Researcher: The target is a DUF503 domain-containing protein from Anaerobium acetethylicum: MVTGTAKITMYAPWVHSLKEKRMIVKSVCAKVRNKFNVSISEVEEQDTHQSIVLGLACVTGDAAFADRVIDHVLNFIEEITEAEIVDVKRELL

The starting binder is a nanobody: QVQLQESGGGLVQPGGSLRLSCAASGSISSFKMMGWYRQPPGKQREWVATIFRSGNLRYADSVKGRFAISRDNAKNTVYLQMNDLKPEDTAVYYCNAHRRFRKSWGQGTQVTVSS

In silico complex, binder last:
């Protein structure tokens, strides 16, 4: 059993309220969950307007497949939101 | 890797205008976004404006209504038209471009607004 994780830091400088930020987070997470069999949620920086930190996890039987799933999720996030991915920290457990 | 070069900076009186250019060494039509940041003296770099591949535009509140970002894909160039300039607009202005997780930055052009 392999658990793939990623901590995805994003930046949306036009955001001026927590309400606006939460709409972006909710939209991204819902779209990712609809397309991929993964867990995803906001895990840090909940009180800032312009920084978004998402935690992603998937369970597979194969380390290479876990990495491929994470890559596909990252590519999908890049397509569906204007928020900029500025850092990704990933780990296989 | 795309190289970016800014130009058009200079010294201008308050209320004046400047147009910055950011010439890219390659095609800009495929980038997710391109934009402008600035670093005022003694401060951290701050976001100014972004143009997305979709054509959508976004601006910092401090420049809305005064600055306009645009691009010319045929010339591989992004512009920042700056009107009604104020002393607080004094900064080094940087162009950037983003494709996936790769960011490219220019070397910057100085804009000084002084009476």
């Amino acid at each position: 059993m392999v658990t793939g994780t990623a901590k995805i830091t994003m930046y949306a400088p036009w955001v001026h309220s927590l309400k606006e930020k939460r709409m972006i987070v909710k939209s991204v997470c819902a779209k990712v969950r609809n397309k991929f069999n993964v867990s995803i949620s906001e895990v840090e920086e909940q009180d800032t307007h312009q920084s978004i930190v998402l935690g992603l996890a998937c369970v597979t039987g194969d380390a290479a497949f876990a990495d491929r799933v994470i890559d596909h999720v990252l590519n999908f996030i890049e397509e569906i939101t204007e928020a900029e991915i500025v850092d990704v920290k990933r780990e296989l457990l | 890797q795309v190289q970016l070069q800014e130009s058009g900076g200079g010294l201008v009186q308050p209320g004046g205008s400047l147009r910055l250019s950011c010439a890219a060494s390659g095609s800009i039509s495929s980038f997710k976004m391109m934009g402008w940041y600035r670093q005022p003296p003694g401060k951290q770099r701050e976001w100014v404006a972004t143009i997305f591949r979709s054509g959508n535009l976004r601006y910092a509140d401090s420049v809305k209504g005064r600055f306009a970002i645009s691009r010319d894909n045929a010339k591989n160039t992004v512009y920042l038209q700056m009107n009604d300039l104020k002393p607080e607009d004094t900064a080094v202005y940087y162009c950037n471009a983003h494709r996936r997780f790769r960011k490219s930055w220019g070397q910057g052009t100085q804009v000084t607004v002084s009476s």

Where does it sit?

Modeller: It covers the target's Pro13–Trp14 loop and a stretch running from the helix bearing Leu74, Asn75 and Glu78, through a loop at Glu82, into the strand bearing Glu84 and Ile85. Numbering is sequential along each chain, with no antibody scheme. All structures and binding effects here come from computation rather than measurement.

Researcher: Take the starting design as the incumbent, the best so far. Does the replacement K103A weaken binding?

Modeller: No, it is predicted to strengthen it. Lys103 in CDR3 forms a salt bridge with the target's Glu84, whereas alanine makes no lasting contact. The pose shifts: the binder's Lys32 now pairs with Glu84 and its Met33 meets the target's Tyr11, although its His98 and Phe101 give up some packing. The new seating may be worth more than the old bridge. This becomes the incumbent.

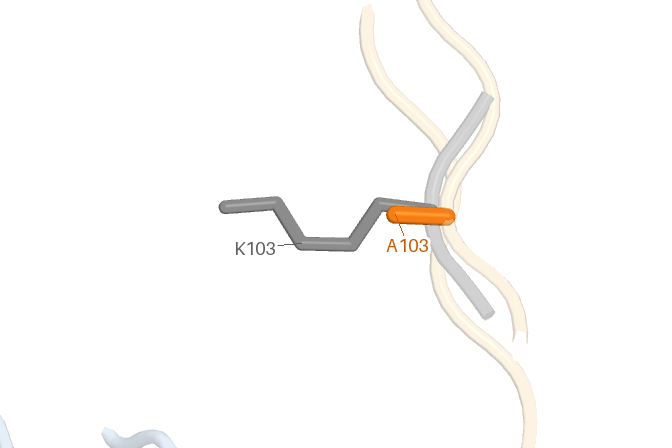
K103A, with the old binder laid onto the new pose, the old side chain gray, the new one orange, and no target residue (blue in close-ups) near enough to draw. Dashes in these pictures mark polar contacts in a single prediction; the text goes by what most predictions agree on, which may be fewer bonds.

Researcher: Does F101L/R102E make it bind better?

Modeller: Yes, predicted binding goes up. Both residues are in CDR3. Leu101 keeps phenylalanine's backbone hydrogen bond to the target's Ile85, and lies against Val86 and Asp87 instead of Asp87 and Val88. Position 102 has no steady contact either way, and the binder's Arg100 loses a salt bridge to the target's Glu78. Leucine may fit the strand better, but neither replacement can take sole credit. Both carry forward.

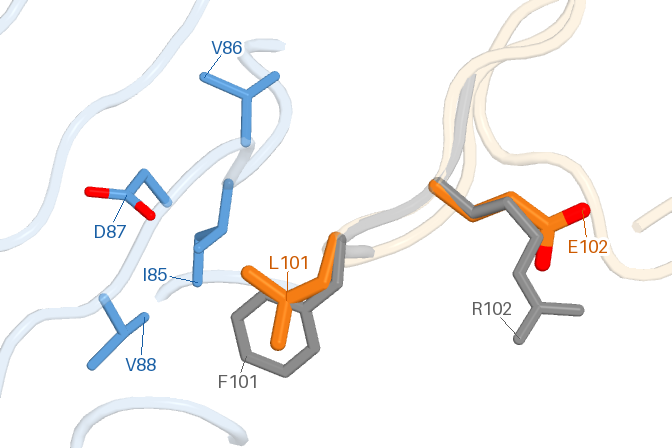
F101L/R102E beside the target's Ile85, Val86, Asp87 and Val88.

Researcher: Would L101W hurt the binder's grip?

Modeller: Yes, it should weaken it greatly. Tryptophan reaches the target's Leu74, Asp87 and Val88, but the backbone hydrogen bond to Ile85 disappears, as does the binder's Arg100 contact with that residue. The large ring probably pushes CDR3 away from the strand. Leucine stays.

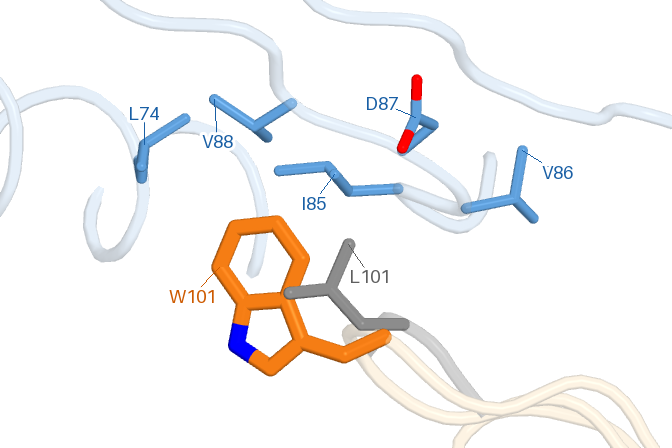
L101W with the target's Leu74 and Ile85 through Val88.

Researcher: What is the expected outcome of R58D/H98M against the incumbent?

Modeller: Likely much impaired. Arg58 in CDR2 rests on the target's Trp14 and pairs with Glu82, while His98 in CDR3 touches the target's Tyr11. The variant cannot be placed reliably, so its contacts are unknown. Aspartate near Glu82 could be repelled, but methionine may share the blame. Neither is kept.

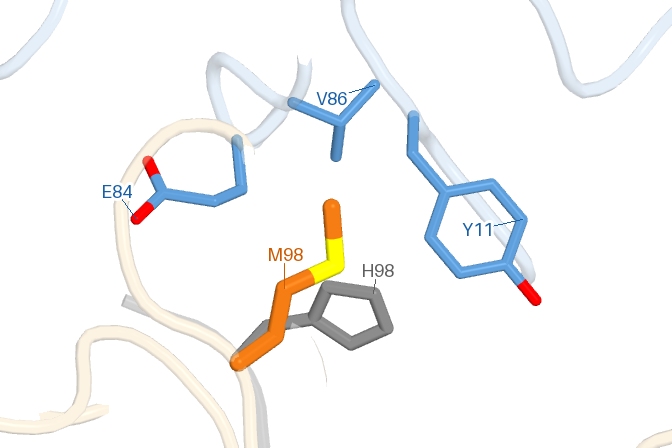
H98M, laid onto the earlier pose, near the target's Tyr11, Glu84 and Val86.

Researcher: Would you expect F52S/N56T to destabilise the complex?

Modeller: Yes, it is likely to be strongly destabilised. In CDR2, Phe52 lies against the target's Trp14 and Glu82, and Asn56 hydrogen-bonds to Glu82. Ser52, Thr56 and the binder's Ser54 all bond to that glutamate, but position 52 no longer covers Trp14, and the binder's Met33, Tyr37 and His98 lose the target's Tyr11. Extra polar bonds seem a poor trade for that packing. The incumbent stands.

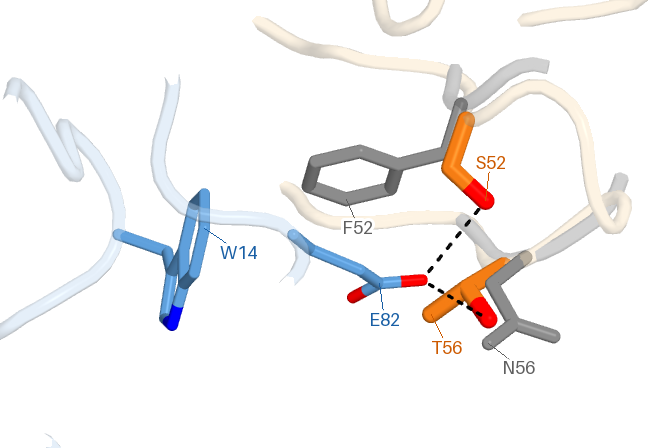
F52S/N56T beside the target's Trp14 and Glu82.

Researcher: Is L101A a favourable replacement?

Modeller: No, it is predicted to be very unfavourable. Alanine preserves the backbone bond to the target's Ile85 but gives up leucine's contacts with Val86 and Asp87. The binder's Lys32 also stops nestling against the target's Ala83. The backbone bond apparently needs support from side-chain packing, so leucine remains.

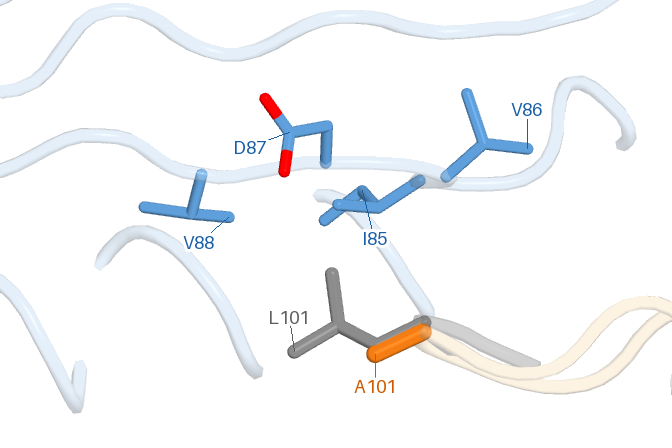
L101A beside the target's Ile85 through Val88.

Researcher: Does K32R/R53E/L101R weaken binding?

Modeller: Yes, sharply, in the prediction. In CDR1, Arg32 keeps lysine's hydrogen bonds to the target backbone at Glu78, Thr81 and Ala83, and the salt bridge to Glu84, but loses the bridge to Glu78. In CDR2, Arg53 only grazes Glu78, and Glu53 holds no contact. Arg101 loses leucine's hold on the strand and brings positive charge near the target's Arg90. That looks costly, though this step cannot separate the three. All are dropped.

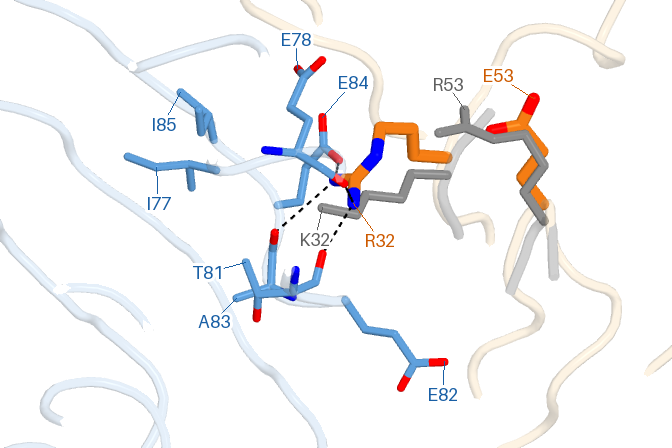
K32R/R53E near the target's Glu78, Thr81, Glu82, Ala83 and Glu84.

Researcher: Does F52L improve binding?

Modeller: No, predicted binding stays about the same. Leucine touches the target's Trp14 and Glu82 just as phenylalanine does. The binder's Met33 trades the target's Tyr11 for Trp14, and its Ser54 gains a hydrogen bond to Glu82. Position 52 seems to need hydrophobic bulk rather than an aromatic ring specifically. The incumbent keeps phenylalanine.

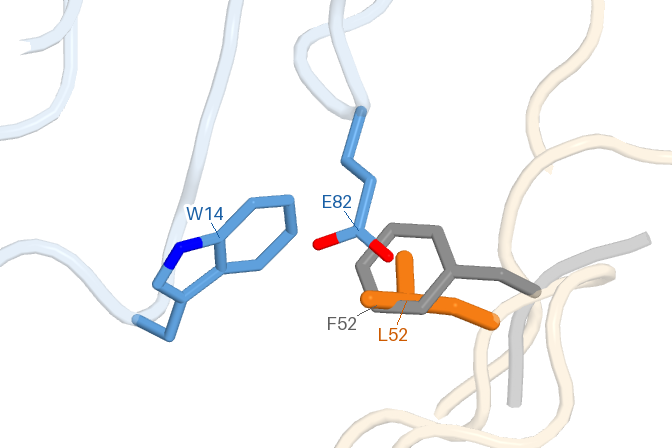
F52L beside the target's Trp14 and Glu82.

Researcher: Would M33F/F52L/R58K loosen the grip?

Modeller: No, it should tighten it. Phe33 in CDR1 retains methionine's contacts with the target's Tyr11, Pro13 and Glu84 and adds Trp14, chemistry that suits a patch rich in rings. Leu52 keeps the same partners, Lys58 stays on Trp14 without arginine's bridge to Glu82, and the binder's Thr50 joins in against Trp14. Since F52L alone is neutral, the gain presumably involves one or both of the others. All three enter the incumbent.

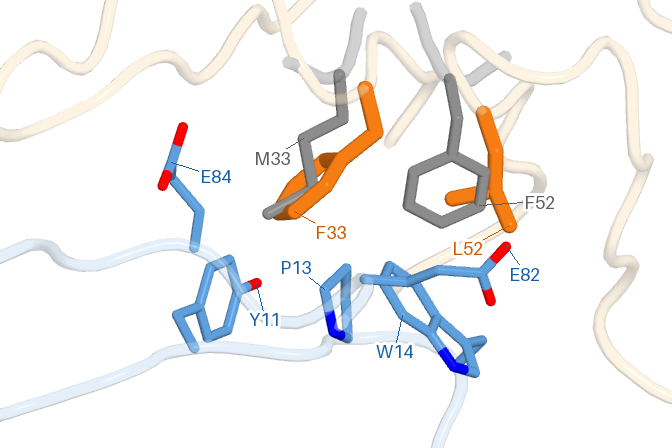
M33F/F52L with the target's Tyr11, Pro13, Trp14, Glu82 and Glu84.

Researcher: How should T50S/R99H compare with the incumbent?

Modeller: Binding is likely far poorer, and no dependable pose emerges. Thr50 in CDR2 leans on the target's Trp14, and serine lacks its methyl group. Arg99 in CDR3 merely brushes the target's Glu84 and Ile85. These modest contacts don't readily explain so large a loss. Neither replacement stays.

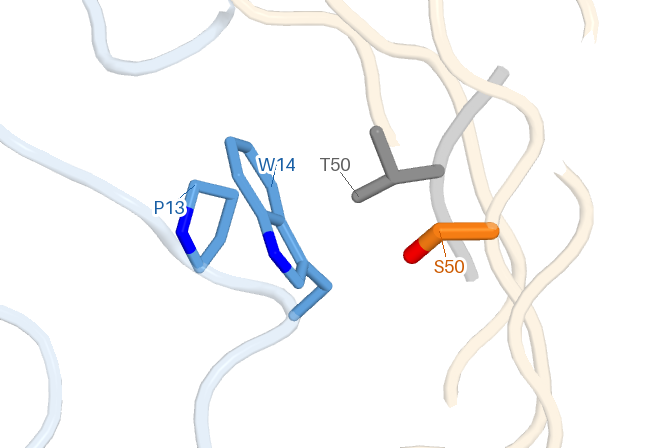
T50S near the target's Pro13 and Trp14.

Researcher: Would R99S/L101I destabilise the complex?

Modeller: Yes, probably severely, and the binder's placement becomes uncertain. Leu101 lies along the target's Ile85, Val86 and Asp87, and isoleucine, branching closer to the backbone, might fit there less well. But this is also another failure in which the binder loses Arg99, which may matter more than its light contact suggests. The incumbent is unchanged.

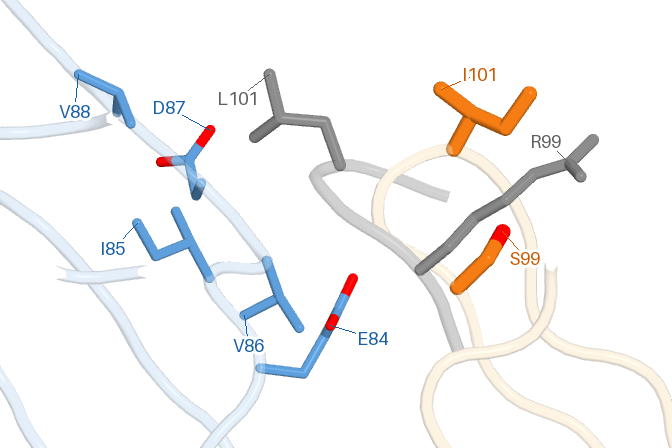
R99S/L101I along the target's Glu84 through Val88.

Researcher: Is R53Y favourable?

Modeller: No, it is computed to be highly unfavourable. Arg53 just skims the target's Glu78, and tyrosine finds no steady partner. The binder's Arg100 loses its packing against Glu78, while its Lys58 gains a bridge to the target's Glu82. The contacts hardly account for the drop, though positive charge near this acidic surface may help, which would also fit the step containing R53E. Arginine stays.

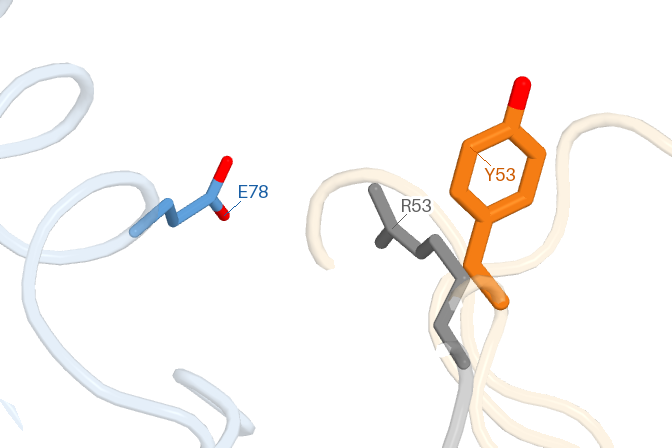
R53Y near the target's Glu78.

Researcher: Does F33Y/R100K weaken binding?

Modeller: Yes, it is predicted to weaken it greatly, leaving no trustworthy pose. Tyrosine adds a hydroxyl to the binder's ring at the target's Tyr11–Trp14 patch. Arg100 in CDR3 lies against the target's Leu74 and Glu78, hydrogen-bonds to Asn75 and makes a backbone bond with Glu84; lysine keeps the charge but lacks the broad guanidinium group. Either could be responsible, and both are discarded.

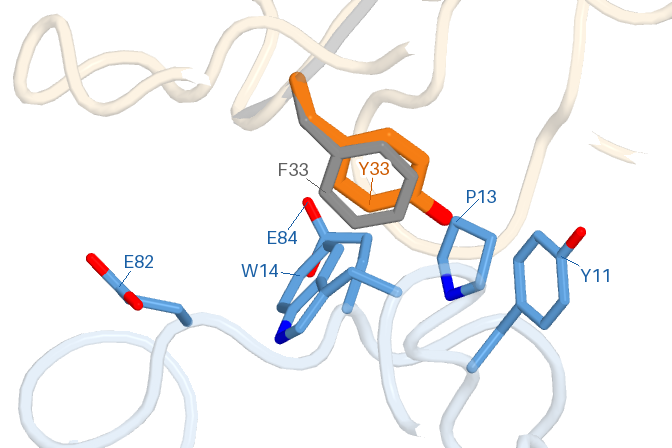
F33Y, laid onto the earlier pose, among the target's Tyr11, Pro13, Trp14, Glu82 and Glu84.

Researcher: Does F33Y alone make it bind better?

Modeller: No, predicted binding is far worse, again without a reliable placement. Phe33 fits among the target's Tyr11, Pro13, Trp14 and Glu84, and an added hydroxyl may be crowded or buried without a partner. This replacement is enough to explain the previous step, so the effect of R100K remains unknown. Phenylalanine stays.

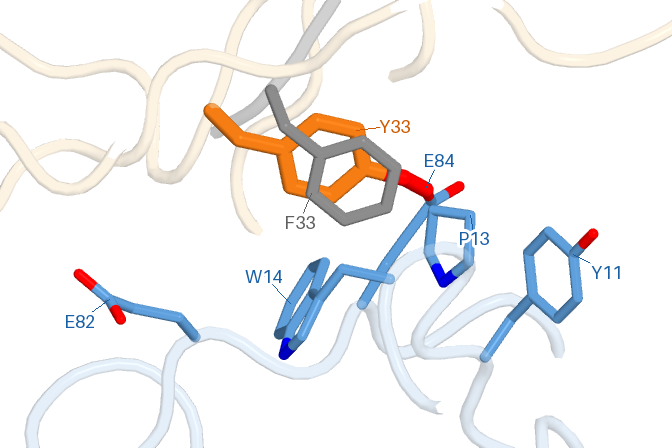
F33Y alone with the target's Tyr11, Pro13, Trp14, Glu82 and Glu84.

Researcher: Would F33D/N56Y hurt the grip?

Modeller: Yes, it should weaken it badly, and the pose is unresolved. Aspartate removes the binder's ring and would put negative charge near the target's Glu84. Asn56 now makes only glancing contact with the target's Glu82, so I suspect position 33, although the bulky Tyr56 could contribute. Neither is adopted.

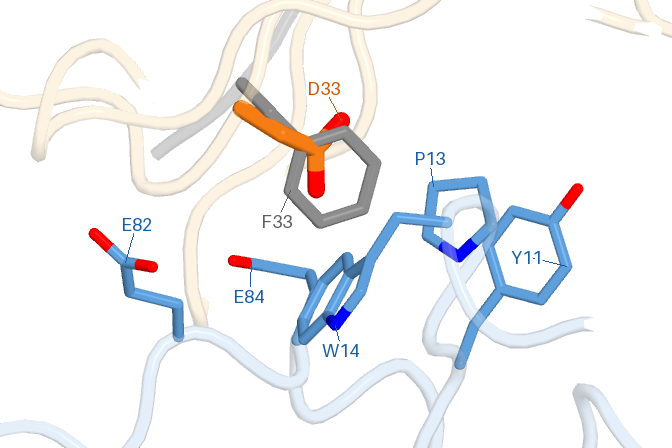
F33D near the target's Tyr11, Pro13, Trp14, Glu82 and Glu84.

Researcher: What do you expect from F33E/K58I/H98Y relative to the incumbent?

Modeller: Likely a major impairment, with no credible pose. Glu33 would bring acid into the same largely nonpolar patch. The binder also changes Lys58, which touches the target's Trp14, and enlarges His98, which touches Tyr11 and Glu84. Both ends of the patch are disturbed, so blame cannot be assigned. The incumbent holds.

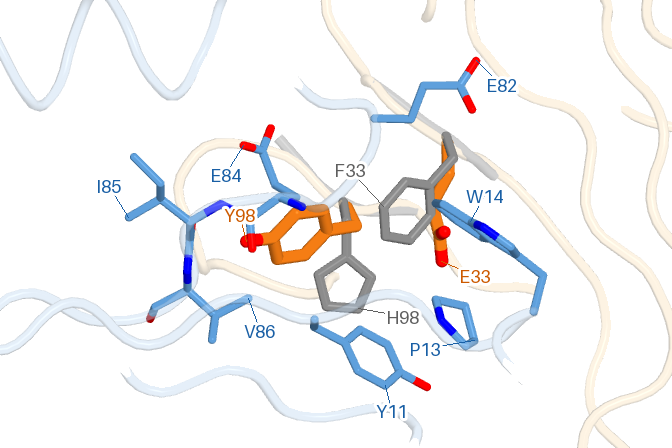
F33E/H98Y, laid onto the earlier pose, near the target's Tyr11, Pro13, Trp14, Glu84 and Val86.

Researcher: Would you expect F33Y/R99K/R100K to destabilise the complex?

Modeller: Yes, it is likely much less stable, and its geometry is uncertain. The lysines preserve CDR3's charge where Arg99 grazes the target's strand and Arg100 meets its helix, but they do not rescue F33Y. Since that replacement is damaging alone, this step says little about them. None is kept.

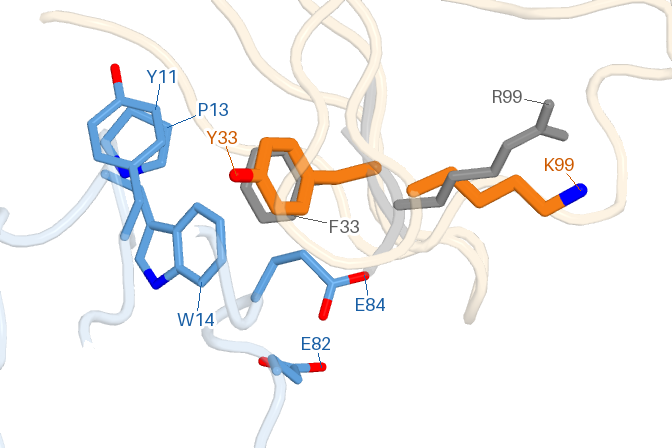
F33Y/R99K, laid onto the earlier pose, with the target's Tyr11, Pro13, Trp14, Glu82 and Glu84.

Researcher: Which design comes out best overall?

Modeller: The one carrying M33F/F52L/R58K/F101L/R102E/K103A, which has a confidently modelled interface and is predicted to bind far better than the start: QVQLQESGGGLVQPGGSLRLSCAASGSISSFKFMGWYRQPPGKQREWVATILRSGNLKYADSVKGRFAISRDNAKNTVYLQMNDLKPEDTAVYYCNAHRRLEASWGQGTQVTVSS

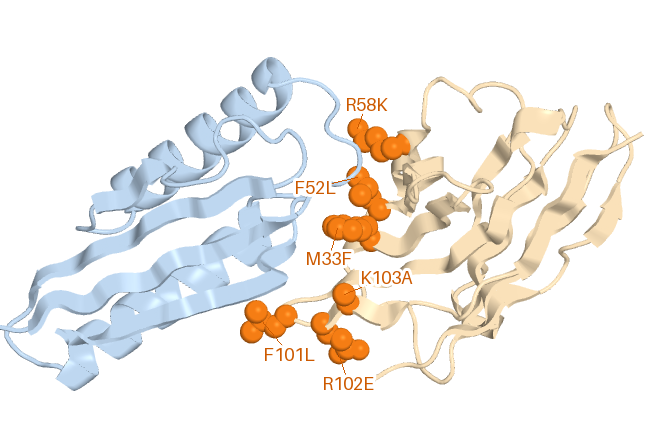
The final complex, with the target pale blue, the binder pale orange and side chains that differ from the start as orange spheres.

Researcher: So what does this target want from a binder?

Modeller: The predictions favor close, largely nonpolar cover for the target's Tyr11, Pro13 and Trp14. The binder supplies Phe33 and leucine or phenylalanine at 52, surrounded by Trp47, Thr50, Lys58 and His98, with Tyr37 hydrogen-bonding to Tyr11.

They also favor positive charge facing the target's acidic stretch. The binder's Lys32 pairs with Glu78 and Glu84 and bonds to the backbone between them, while its Arg100 meets the helix, although neither residue is tested alone. Along the target's Ile85–Asp87 strand, the preference is for a medium-sized hydrophobic residue at binder position 101, best leucine, that both packs and preserves the backbone hydrogen bond.

In the binder, they argue against tyrosine at 33 or 53 and alanine or tryptophan at 101. Less certainly, because other replacements accompany them, they disfavor acids at 33 or 58, serine at 52, arginine at 101 and the loss of Arg99. A salt bridge need not be preserved for its own sake: giving up the one from Lys103 improves the modelled complex.